Designing an antibody against a Salicibibacter MerR family regulator

The target is a MerR family transcriptional regulator from Salicibibacter, possibly a single domain, whose residues appear without a prefix: MPLFSIRIVKDLTDLTPRQIRYYESHGFVTPARTEGNQRLFSFADVDRLLDIKQLTERGINMAGIKEVFRDRAEQEEKQSKAERERIETKRLHEQLRWEALNNAHAHKASMIQGQIAHFFH

The starting antibody Fv, with heavy (H:) and light (L:) chains each numbered sequentially: VH: EVKLDETGGGLVQPGRPMKLSCVASGFTYTLKSYNWVRQSPEKGLEWVAQILIEDDEIETYYSDSVKGRFTISRDDSKSSVYLQMNNLRVEDMGIYYCTGLVDNILYWGQGTSVTVSS VL: DVVMTQTPLSLPVSLGDQASISCRSSQSALSSNGENFLRWYLQKPGQSPKVLIYKASNRASGVPDRFSGSGSGTDFTLKISRVEAEDLGVYFCSQSQGPSETFGGGTKLEIK

Predicted structure:
Amino acid sequence: MPLFSIRIVKDLTDLTPRQIRYYESHGFVTPARTEGNQRLFSFADVDRLLDIKQLTERGINMAGIKEVFRDRAEQEEKQSKAERERIETKRLHEQLRWEALNNAHAHKASMIQGQIAHFFH
Amino acid sequence: EVKLDETGGGLVQPGRPMKLSCVASGFTYTLKSYNWVRQSPEKGLEWVAQILIEDDEIETYYSDSVKGRFTISRDDSKSSVYLQMNNLRVEDMGIYYCTGLVDNILYWGQGTSVTVSS
Amino acid sequence: DVVMTQTPLSLPVSLGDQASISCRSSQSALSSNGENFLRWYLQKPGQSPKVLIYKASNRASGVPDRFSGSGSGTDFTLKISRVEAEDLGVYFCSQSQGPSETFGGGTKLEIK
Repeated sequence: MPLFSIRIVKDLTDLTPRQIRYYESHGFVTPARTEGNQRLFSFADVDRLLDIKQLTERGINMAGIKEVFRDRAEQEEKQSKAERERIETKRLHEQLRWEALNNAHAHKASMIQGQIAHFFH
Repeated sequence: EVKLDETGGGLVQPGRPMKLSCVASGFTYTLKSYNWVRQSPEKGLEWVAQILIEDDEIETYYSDSVKGRFTISRDDSKSSVYLQMNNLRVEDMGIYYCTGLVDNILYWGQGTSVTVSS
Repeated sequence: DVVMTQTPLSLPVSLGDQASISCRSSQSALSSNGENFLRWYLQKPGQSPKVLIYKASNRASGVPDRFSGSGSGTDFTLKISRVEAEDLGVYFCSQSQGPSETFGGGTKLEIK
């Protein structure tokens, strides 16, 4: 949700407008634009700029900052994908358990078992 | 009353320069952005350039058809915006409008005519 | 590159009729903050364009309520519920993308 003008972002981050535009040009933030083409930054944009400031203060250059954010995005995607798969596997296990208890669906239990082996391998 | 008044149009030979002016009057606030938009029978309405001020920083933008030849500038002490047009071509001819956006209201001037002919 | 396509090119009407004009964009007019930066204009002979509708559906000050805009994304419609003589002229849609504005080719509203 875009809320902040570049002036407010300057005050919140203690970055100059030139620095903020520089990071935008490198794709680190992509603020929304008003109909008059003025920048509006979200909370996430401000957080990203603060992260960049902190990394820069540690002496990390722009290439390193890009790599840090790339690695974080990849780890977040892996964790999100693993969580979705874990939830789906739990649901399949519950279904297989119910079908095994009923004993009338041995063929379906065998088919579901193959699906579960796929997730665990 | 609030208005935008364009001046500076006229007849010019291809390859020659021309400078357009736009004066904003009656506005309570300095306008953040100004645009030039042109209109011709062949191409209709076309955005030409924008000048934007954000936290005392000025940014300029140009359509690809005029980039490198036209320069937009502003003088807020005179409530004015300018379009310096260099190396004019026949395809640049048309009516040039100055526009400005304030609080969702887009103001248009009455336009100034630019004729490019040898 | 954004292309704005208006239909029809000419719209003959009788006074009192409803009129409907379509505008389609090759790229979504929906900005990242959820607003459609689409305008409708009326241009009468010898005059500059006048804004009728901004942000797809909001009437500009002084515009009668017989004008209404609708649509989102790539497809937009201007409706005039009861055409009056003062409504005749050429209608344009436009989409803003960053600093630039792309205009449709126009729709001439004229008497049958």

All structures and outcomes here are computed rather than measured, and real binding may differ.

Q: What do H:serine 33 to asparagine and L:phenylalanine 37 to tyrosine do to predicted binding?

A: Nothing notable, so the starting design stays. In CDR-H1, Asn33 hydrogen-bonds to the backbone of target Gly36, which serine only grazes. In CDR-L1, Tyr37 keeps the ring's contacts with Thr34 and Glu35 and adds hydrogen bonds to the Arg33 and Glu35 backbones. These extra bonds bring no net gain.

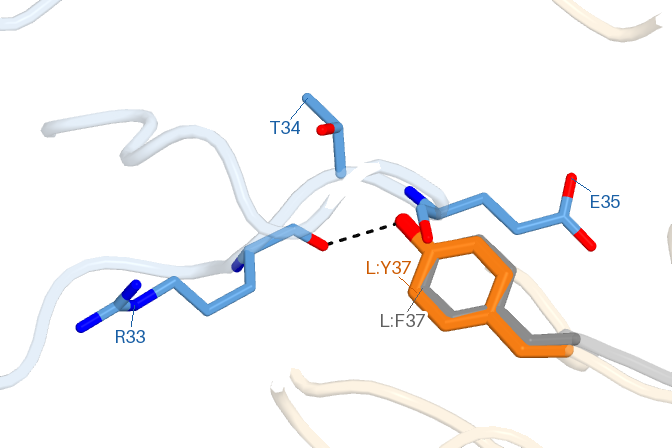
L:Phe37 to tyrosine beside Arg33, Thr34 and Glu35, with the old side chain gray, the new orange and the target blue. In every panel, a dashed line is a polar contact in that particular model; the discussion ignores those that don't recur across predictions.

Q: Could you say whether H:leucine 52 to asparagine, L:proline 99 to alanine and L:serine 100 to lysine are favourable together?

A: They are predicted to be neutral and are not kept. In CDR-H2, Asn52 turns glancing contacts into hydrogen bonds with Gln38 and the Asn37 backbone. In CDR-L3, Ala99 loses most of proline's contact with Asn37, and position 100 stays off the target. Gain and loss may cancel.

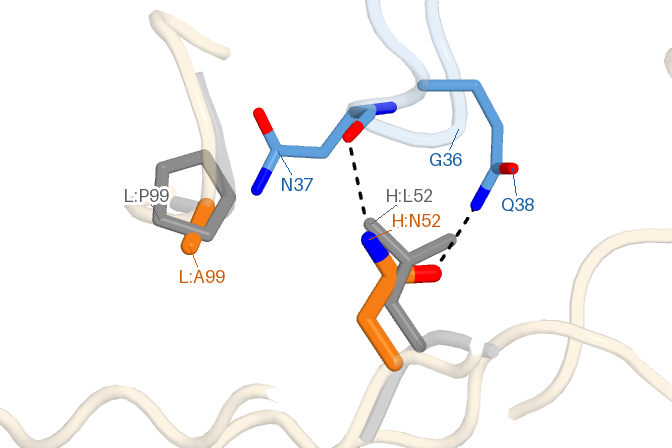
H:Leu52 to asparagine and L:Pro99 to alanine, with Gly36, Asn37 and Gln38.

Q: If the best design so far acquires L:lysine 55 to asparagine and L:serine 96 to aspartate, which way would predicted binding move?

A: Sharply downward, with no reliable placement on the target. Beforehand, Lys55 in CDR-L2 rests against Glu35, and Ser96 in CDR-L3 brushes it. Removing a positive charge and adding a negative one probably makes this region inhospitable to the glutamate.

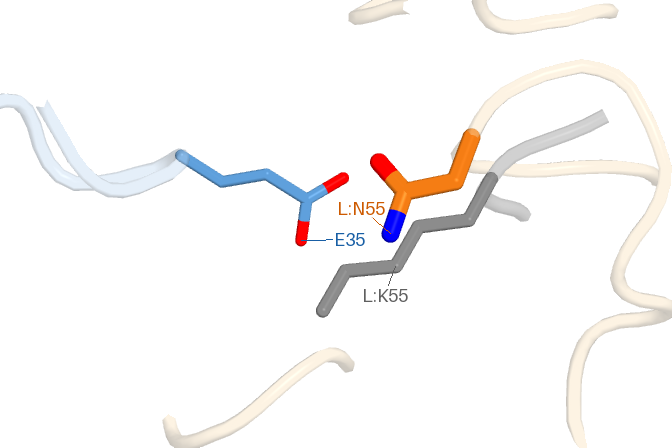
L:Lys55 to asparagine near Glu35.

Q: Which is predicted to bind more tightly, the candidate with H:leucine 101 to serine and L:phenylalanine 37 to tryptophan, or the best design so far?

A: The best design so far, by a wide predicted margin. Leu101 in CDR-H3 and L:Phe37 both lie against Glu35. Shrinking one and enlarging the other may spoil that fit, but the candidate's position is too uncertain to tell.

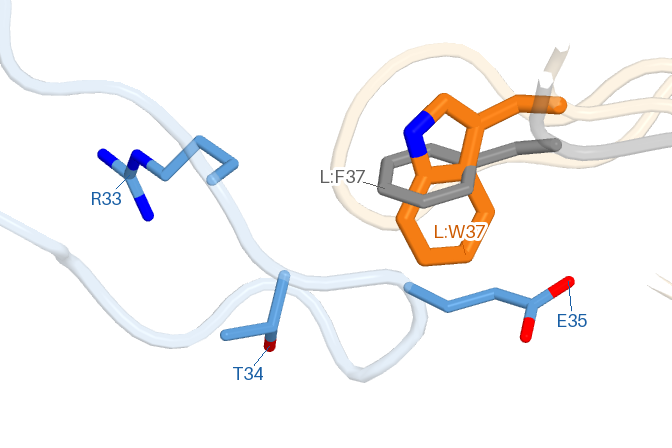
L:Phe37 to tryptophan, overlaid on the earlier pose, with Arg33, Thr34 and Glu35.

Q: Is computed binding lower or higher after H:leucine 101 to isoleucine and L:arginine 39 to aspartate?

A: It is predicted to be essentially the same, and the starting design remains. Both positions lose contact with Glu35, including the salt bridge from Arg39 in CDR-L1. However, the antibody docks differently, so this does not show that the bridge is dispensable in the original arrangement.

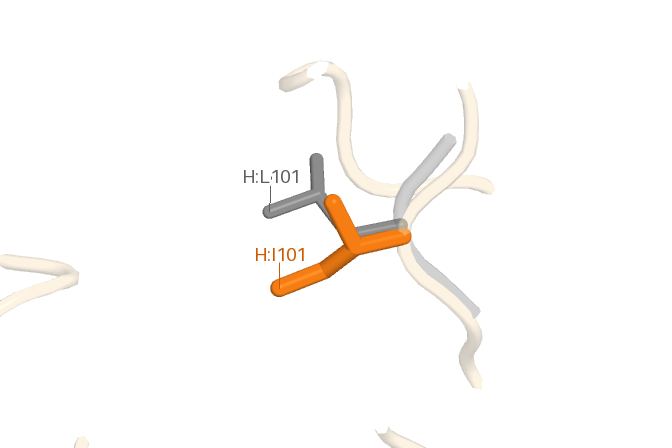
H:Leu101 to isoleucine, with the old binder overlaid on the new pose and no target residue near enough to draw.

Q: With H:lysine 32 to arginine and H:leucine 52 to serine, does the modelled antibody hold on as well as before?

A: No, it is expected to hold less well. Arg32 in CDR-H1 leans on Gln38 just as lysine does. Ser52 grazes only Gln38, whereas leucine also reaches Gly36 and Asn37. The smaller residue may leave a gap, though either substitution could be responsible.

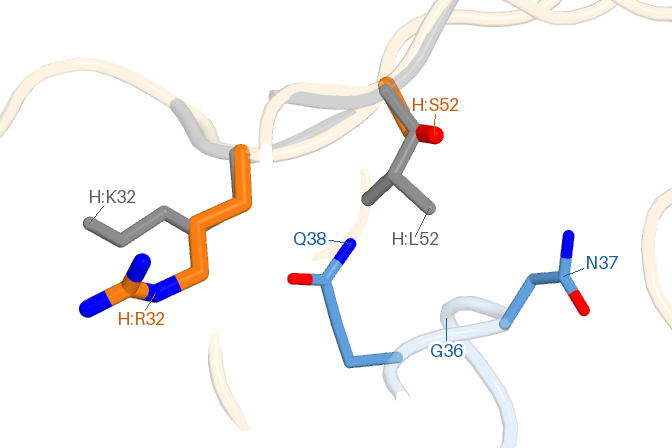
H:Lys32 to arginine and H:Leu52 to serine, with Gly36, Asn37 and Gln38.

Q: What do H:isoleucine 53 to lysine, L:serine 96 to lysine and L:proline 99 to alanine do to binding?

A: They strengthen predicted binding, and all three are carried forward. L:Lys96 settles against Glu35, which serine hardly reaches. A positive charge plausibly suits that neighbour, although no salt bridge appears. L:Ala99 again loosens contact with Asn37, and position 53 in CDR-H2 has no stable contact before or after. The credit belongs to the set.

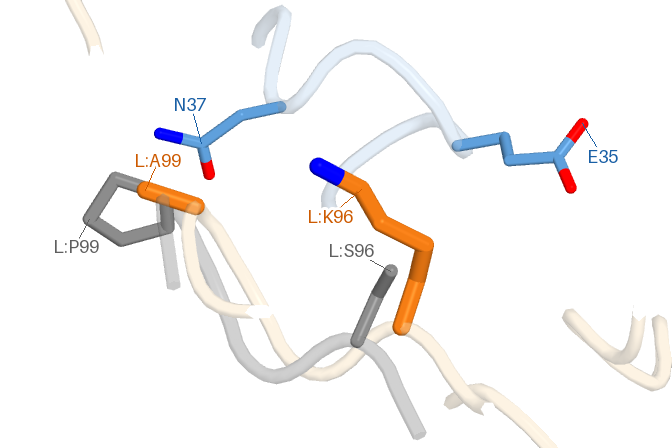
L:Pro99 to alanine and L:Ser96 to lysine, with Glu35 and Asn37.

Q: Would H:serine 33 to asparagine with L:asparagine 33 to isoleucine be a favourable change?

A: Yes, the prediction is favourable, and both are kept. H:Asn33 again hydrogen-bonds to the Gly36 backbone, and H:Leu52 now sits against Asn37. In CDR-L1, Ile33 retains asparagine's contact with Pro2, whose nonpolar ring may prefer a hydrophobic partner. Since H:Asn33 also appears in a neutral candidate, its own contribution is uncertain.

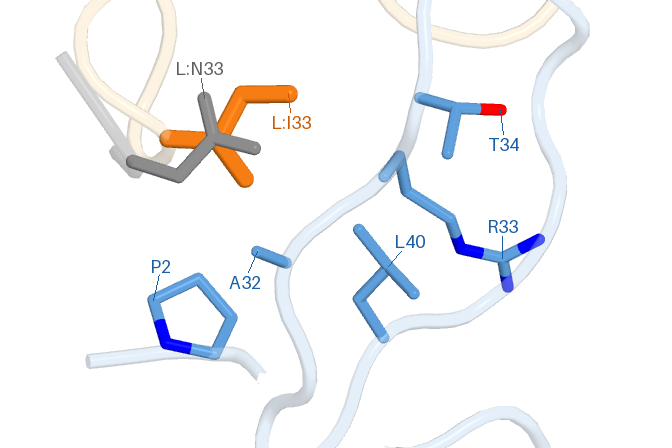
L:Asn33 to isoleucine, with Pro2, Ala32, Arg33, Thr34 and Leu40.

Q: Suppose the best design so far takes on H:tyrosine 34 to methionine and L:serine 32 to glycine. Where would binding go?

A: Upward, according to the prediction, making this the new best design so far. Position 34 in CDR-H1 stays off the target. Gly32 in CDR-L1 only skims Ala32, losing serine's faint touch on Arg33. Elsewhere, H:Lys53 gains a backbone hydrogen bond to Gln38. The substituted residues' contacts do not explain the gain, which may come from loops settling differently.

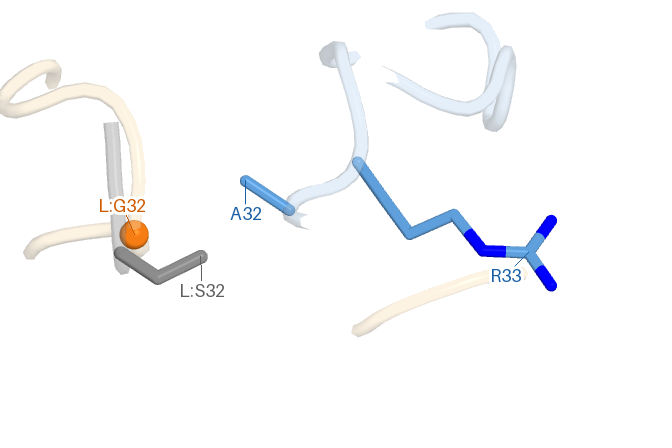
L:Ser32 to glycine beside Ala32 and Arg33.

Q: Compare the candidate carrying H:asparagine 104 to arginine and L:glycine 98 to glutamate with the best design so far. Which is expected to bind more tightly?

A: Neither; their predicted binding looks equivalent, so nothing is adopted. Arg104 in CDR-H3 just reaches His121, where asparagine has no contact. In CDR-L3, glycine brushes Asn37, while Glu98 lies against Arg33. Those charges are complementary, but no salt bridge forms.

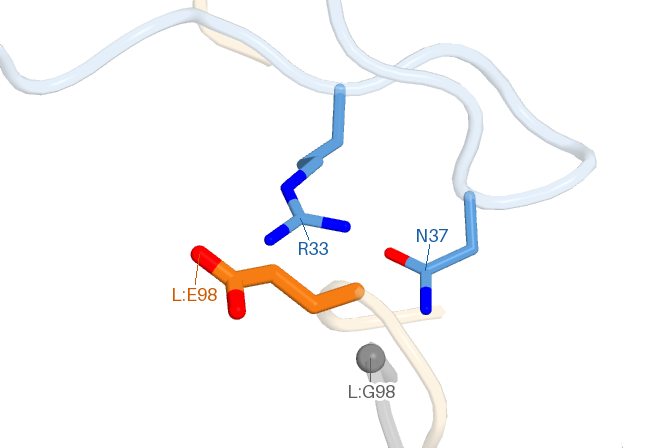
L:Gly98 to glutamate, with Arg33 and Asn37.

Q: Is predicted binding lower or higher after H:leucine 52 to arginine and L:glycine 98 to arginine?

A: Much lower, as modelled. H:Arg52 keeps leucine's contact with Asn37 and hydrogen-bonds to its backbone, but brings positive charge close to target Arg33 and Arg39. L:Arg98 also presses against Arg33. Repulsion probably outweighs the added bond.

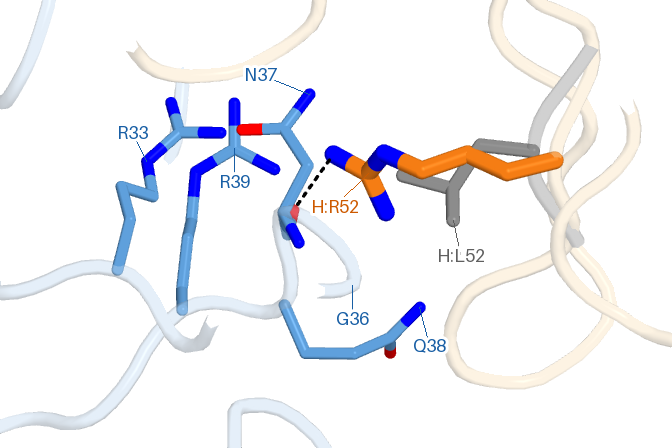
H:Leu52 to arginine, with the old binder overlaid on the new pose, beside Arg33, Gly36, Asn37, Gln38 and Arg39.

Q: Is the candidate with H:leucine 52 to tyrosine, H:lysine 53 to serine and L:glycine 98 to histidine expected to hold the target as well?

A: No, its predicted grip is weaker. H:Tyr52 still meets Asn37 and hydrogen-bonds to the Gln38 backbone, and L:His98 contacts Arg33, but H:Ser53 loses lysine's backbone bond to Gln38. The acidic residues of CDR-H2 also change partners: Asp55 lets go of Arg7 and Lys10, while Glu57 and Glu59 gain salt bridges to Arg18 and Arg33. The new pairings apparently fail to compensate.

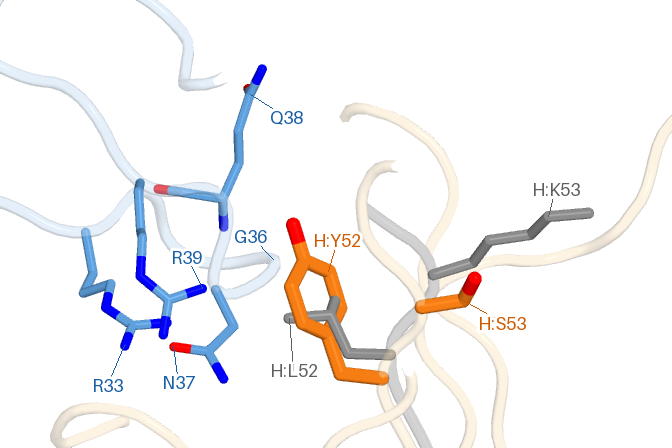
H:Leu52 to tyrosine and H:Lys53 to serine, with Arg33, Gly36, Asn37, Gln38 and Arg39.

Q: What do H:leucine 52 to arginine and H:glutamate 54 to leucine do to binding?

A: They greatly weaken predicted binding. Glu54 in CDR-H2 forms salt bridges with Arg21 and Arg39, hydrogen-bonds to the Arg39 backbone and nestles against Ile6 and Gln38. Leucine keeps only a slight touch on Ile6. With H:Arg52 again near Arg33 and Arg39, the pair likely trades attraction for repulsion.

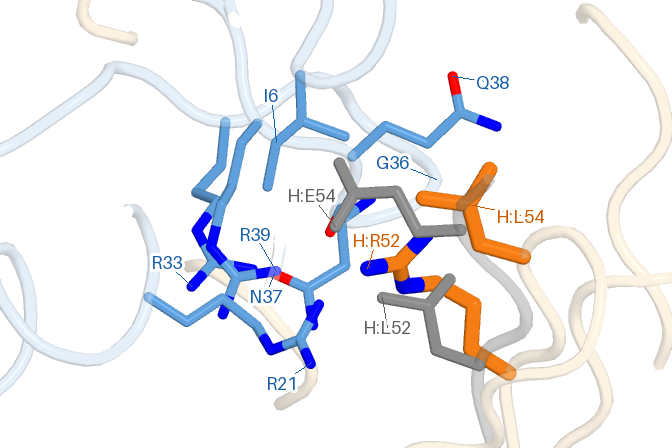
H:Leu52 to arginine and H:Glu54 to leucine, with Ile6, Arg21, Arg33 and Gly36 through Arg39.

Q: Could you say whether L:phenylalanine 37 to histidine, L:lysine 96 to tyrosine and L:alanine 99 to threonine make a favourable combination?

A: They are predicted to be strongly unfavourable. L:His37 keeps Glu35 but loses Thr34, and L:Thr99 grazes Asn37 as alanine does. L:Tyr96 hydrogen-bonds to Glu35, which lysine by now only brushes, but removes a positive charge. Losing that charge or the phenyl ring may cost more than the bond returns.

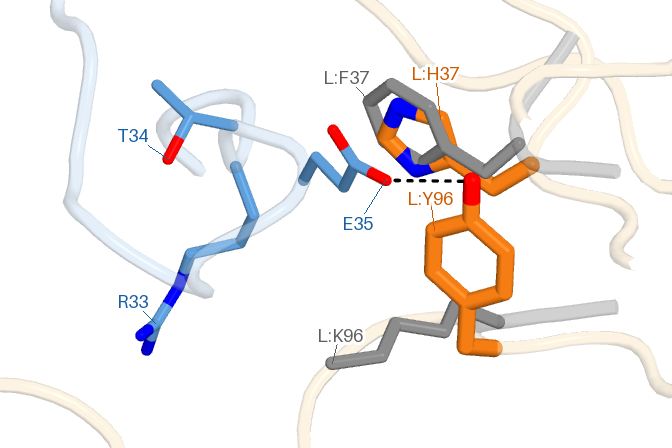
L:Phe37 to histidine and L:Lys96 to tyrosine, with Arg33, Thr34 and Glu35.

Q: If the best design so far acquires L:glycine 32 to valine and L:alanine 99 to leucine, which way would binding move?

A: Downward, the prediction suggests. Both larger residues make more contact: L:Val32 with Ala32, and L:Leu99 with Arg33 and Asn37. Yet H:Glu54 loses its salt bridge to Arg21, which pairs with H:Glu57 instead. Added bulk may nudge the antibody away from a better fit.

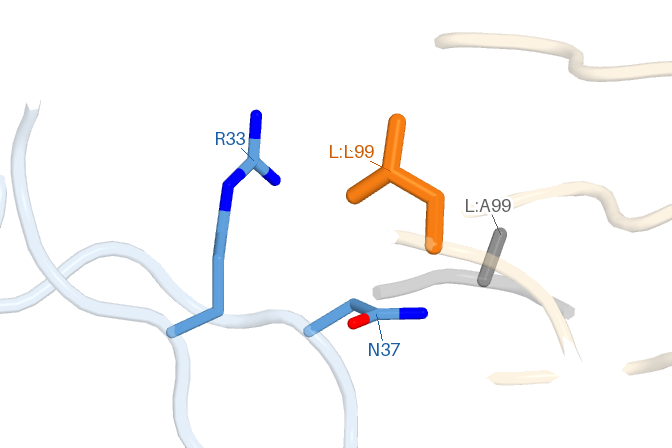
L:Ala99 to leucine, with Arg33 and Asn37.

Q: Which is predicted to bind more tightly, the candidate with L:glycine 32 to leucine and L:phenylalanine 37 to isoleucine, or the best design so far?

A: The best design so far, and the computed difference is large. L:Leu32 presses on Ala32, which glycine only skims, and L:Ile37 keeps Glu35 but loses Thr34, as histidine does. Crowding at 32, loss of the ring at 37, or both could be the cause.

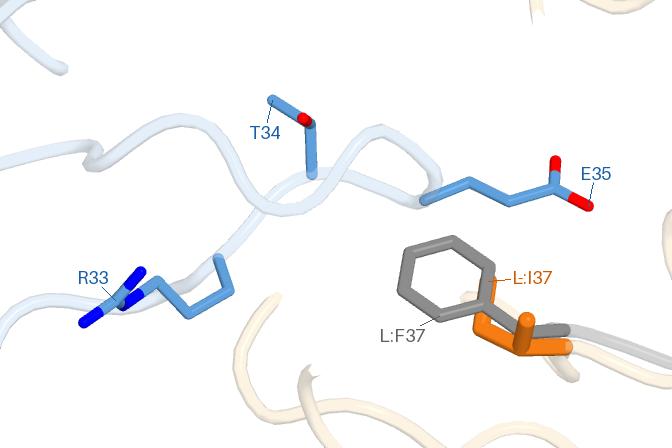
L:Phe37 to isoleucine, with Arg33, Thr34 and Glu35.

The best design overall carries H:Asn33, H:Met34, H:Lys53, L:Gly32, L:Ile33, L:Lys96 and L:Ala99. Its predicted binding is far better than the starting design's, with moderate confidence in the interface.

Its sequence: VH: EVKLDETGGGLVQPGRPMKLSCVASGFTYTLKNMNWVRQSPEKGLEWVAQILKEDDEIETYYSDSVKGRFTISRDDSKSSVYLQMNNLRVEDMGIYYCTGLVDNILYWGQGTSVTVSS VL: DVVMTQTPLSLPVSLGDQASISCRSSQSALSGIGENFLRWYLQKPGQSPKVLIYKASNRASGVPDRFSGSGSGTDFTLKISRVEAEDLGVYFCSQKQGASETFGGGTKLEIK

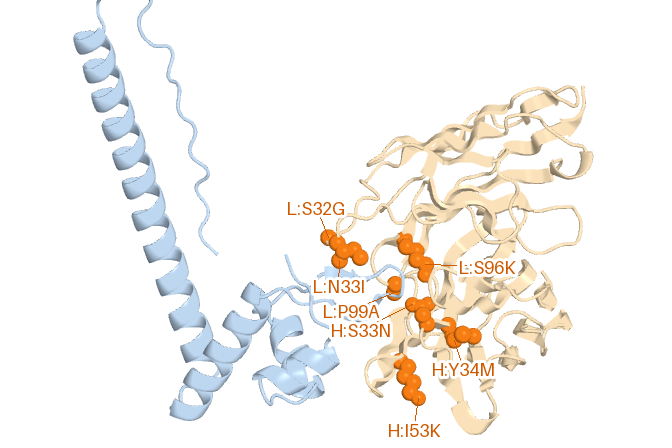
The final complex, with the target pale blue, the binder pale orange and side chains that differ from the start as orange spheres.

The predictions favour an acidic CDR-H2 facing the target's basic patch, with H:Glu54 and H:Glu59 pairing with Arg21 and Arg39, and H:Asp55 with Lys10. Around target Glu35 they favour the opposite charge, from L:Arg39 and probably L:Lys55 and L:Lys96, alongside H:Leu101 and a phenylalanine or tyrosine ring at L:37 that also covers Thr34. Between these regions, H:Asn33, H:Gln50 and the H:Lys53 backbone hydrogen-bond to Gly36, Asn37 and Gln38, respectively.

They also favour a medium-sized, uncharged residue at H:52 and small ones at L:32 and L:99. They disfavour positive charge near target Arg33 and Arg39, aspartate at L:96 and loss of H:Glu54. Because every candidate combines substitutions, these preferences are inferences, and extra contacts alone do not ensure better predicted binding.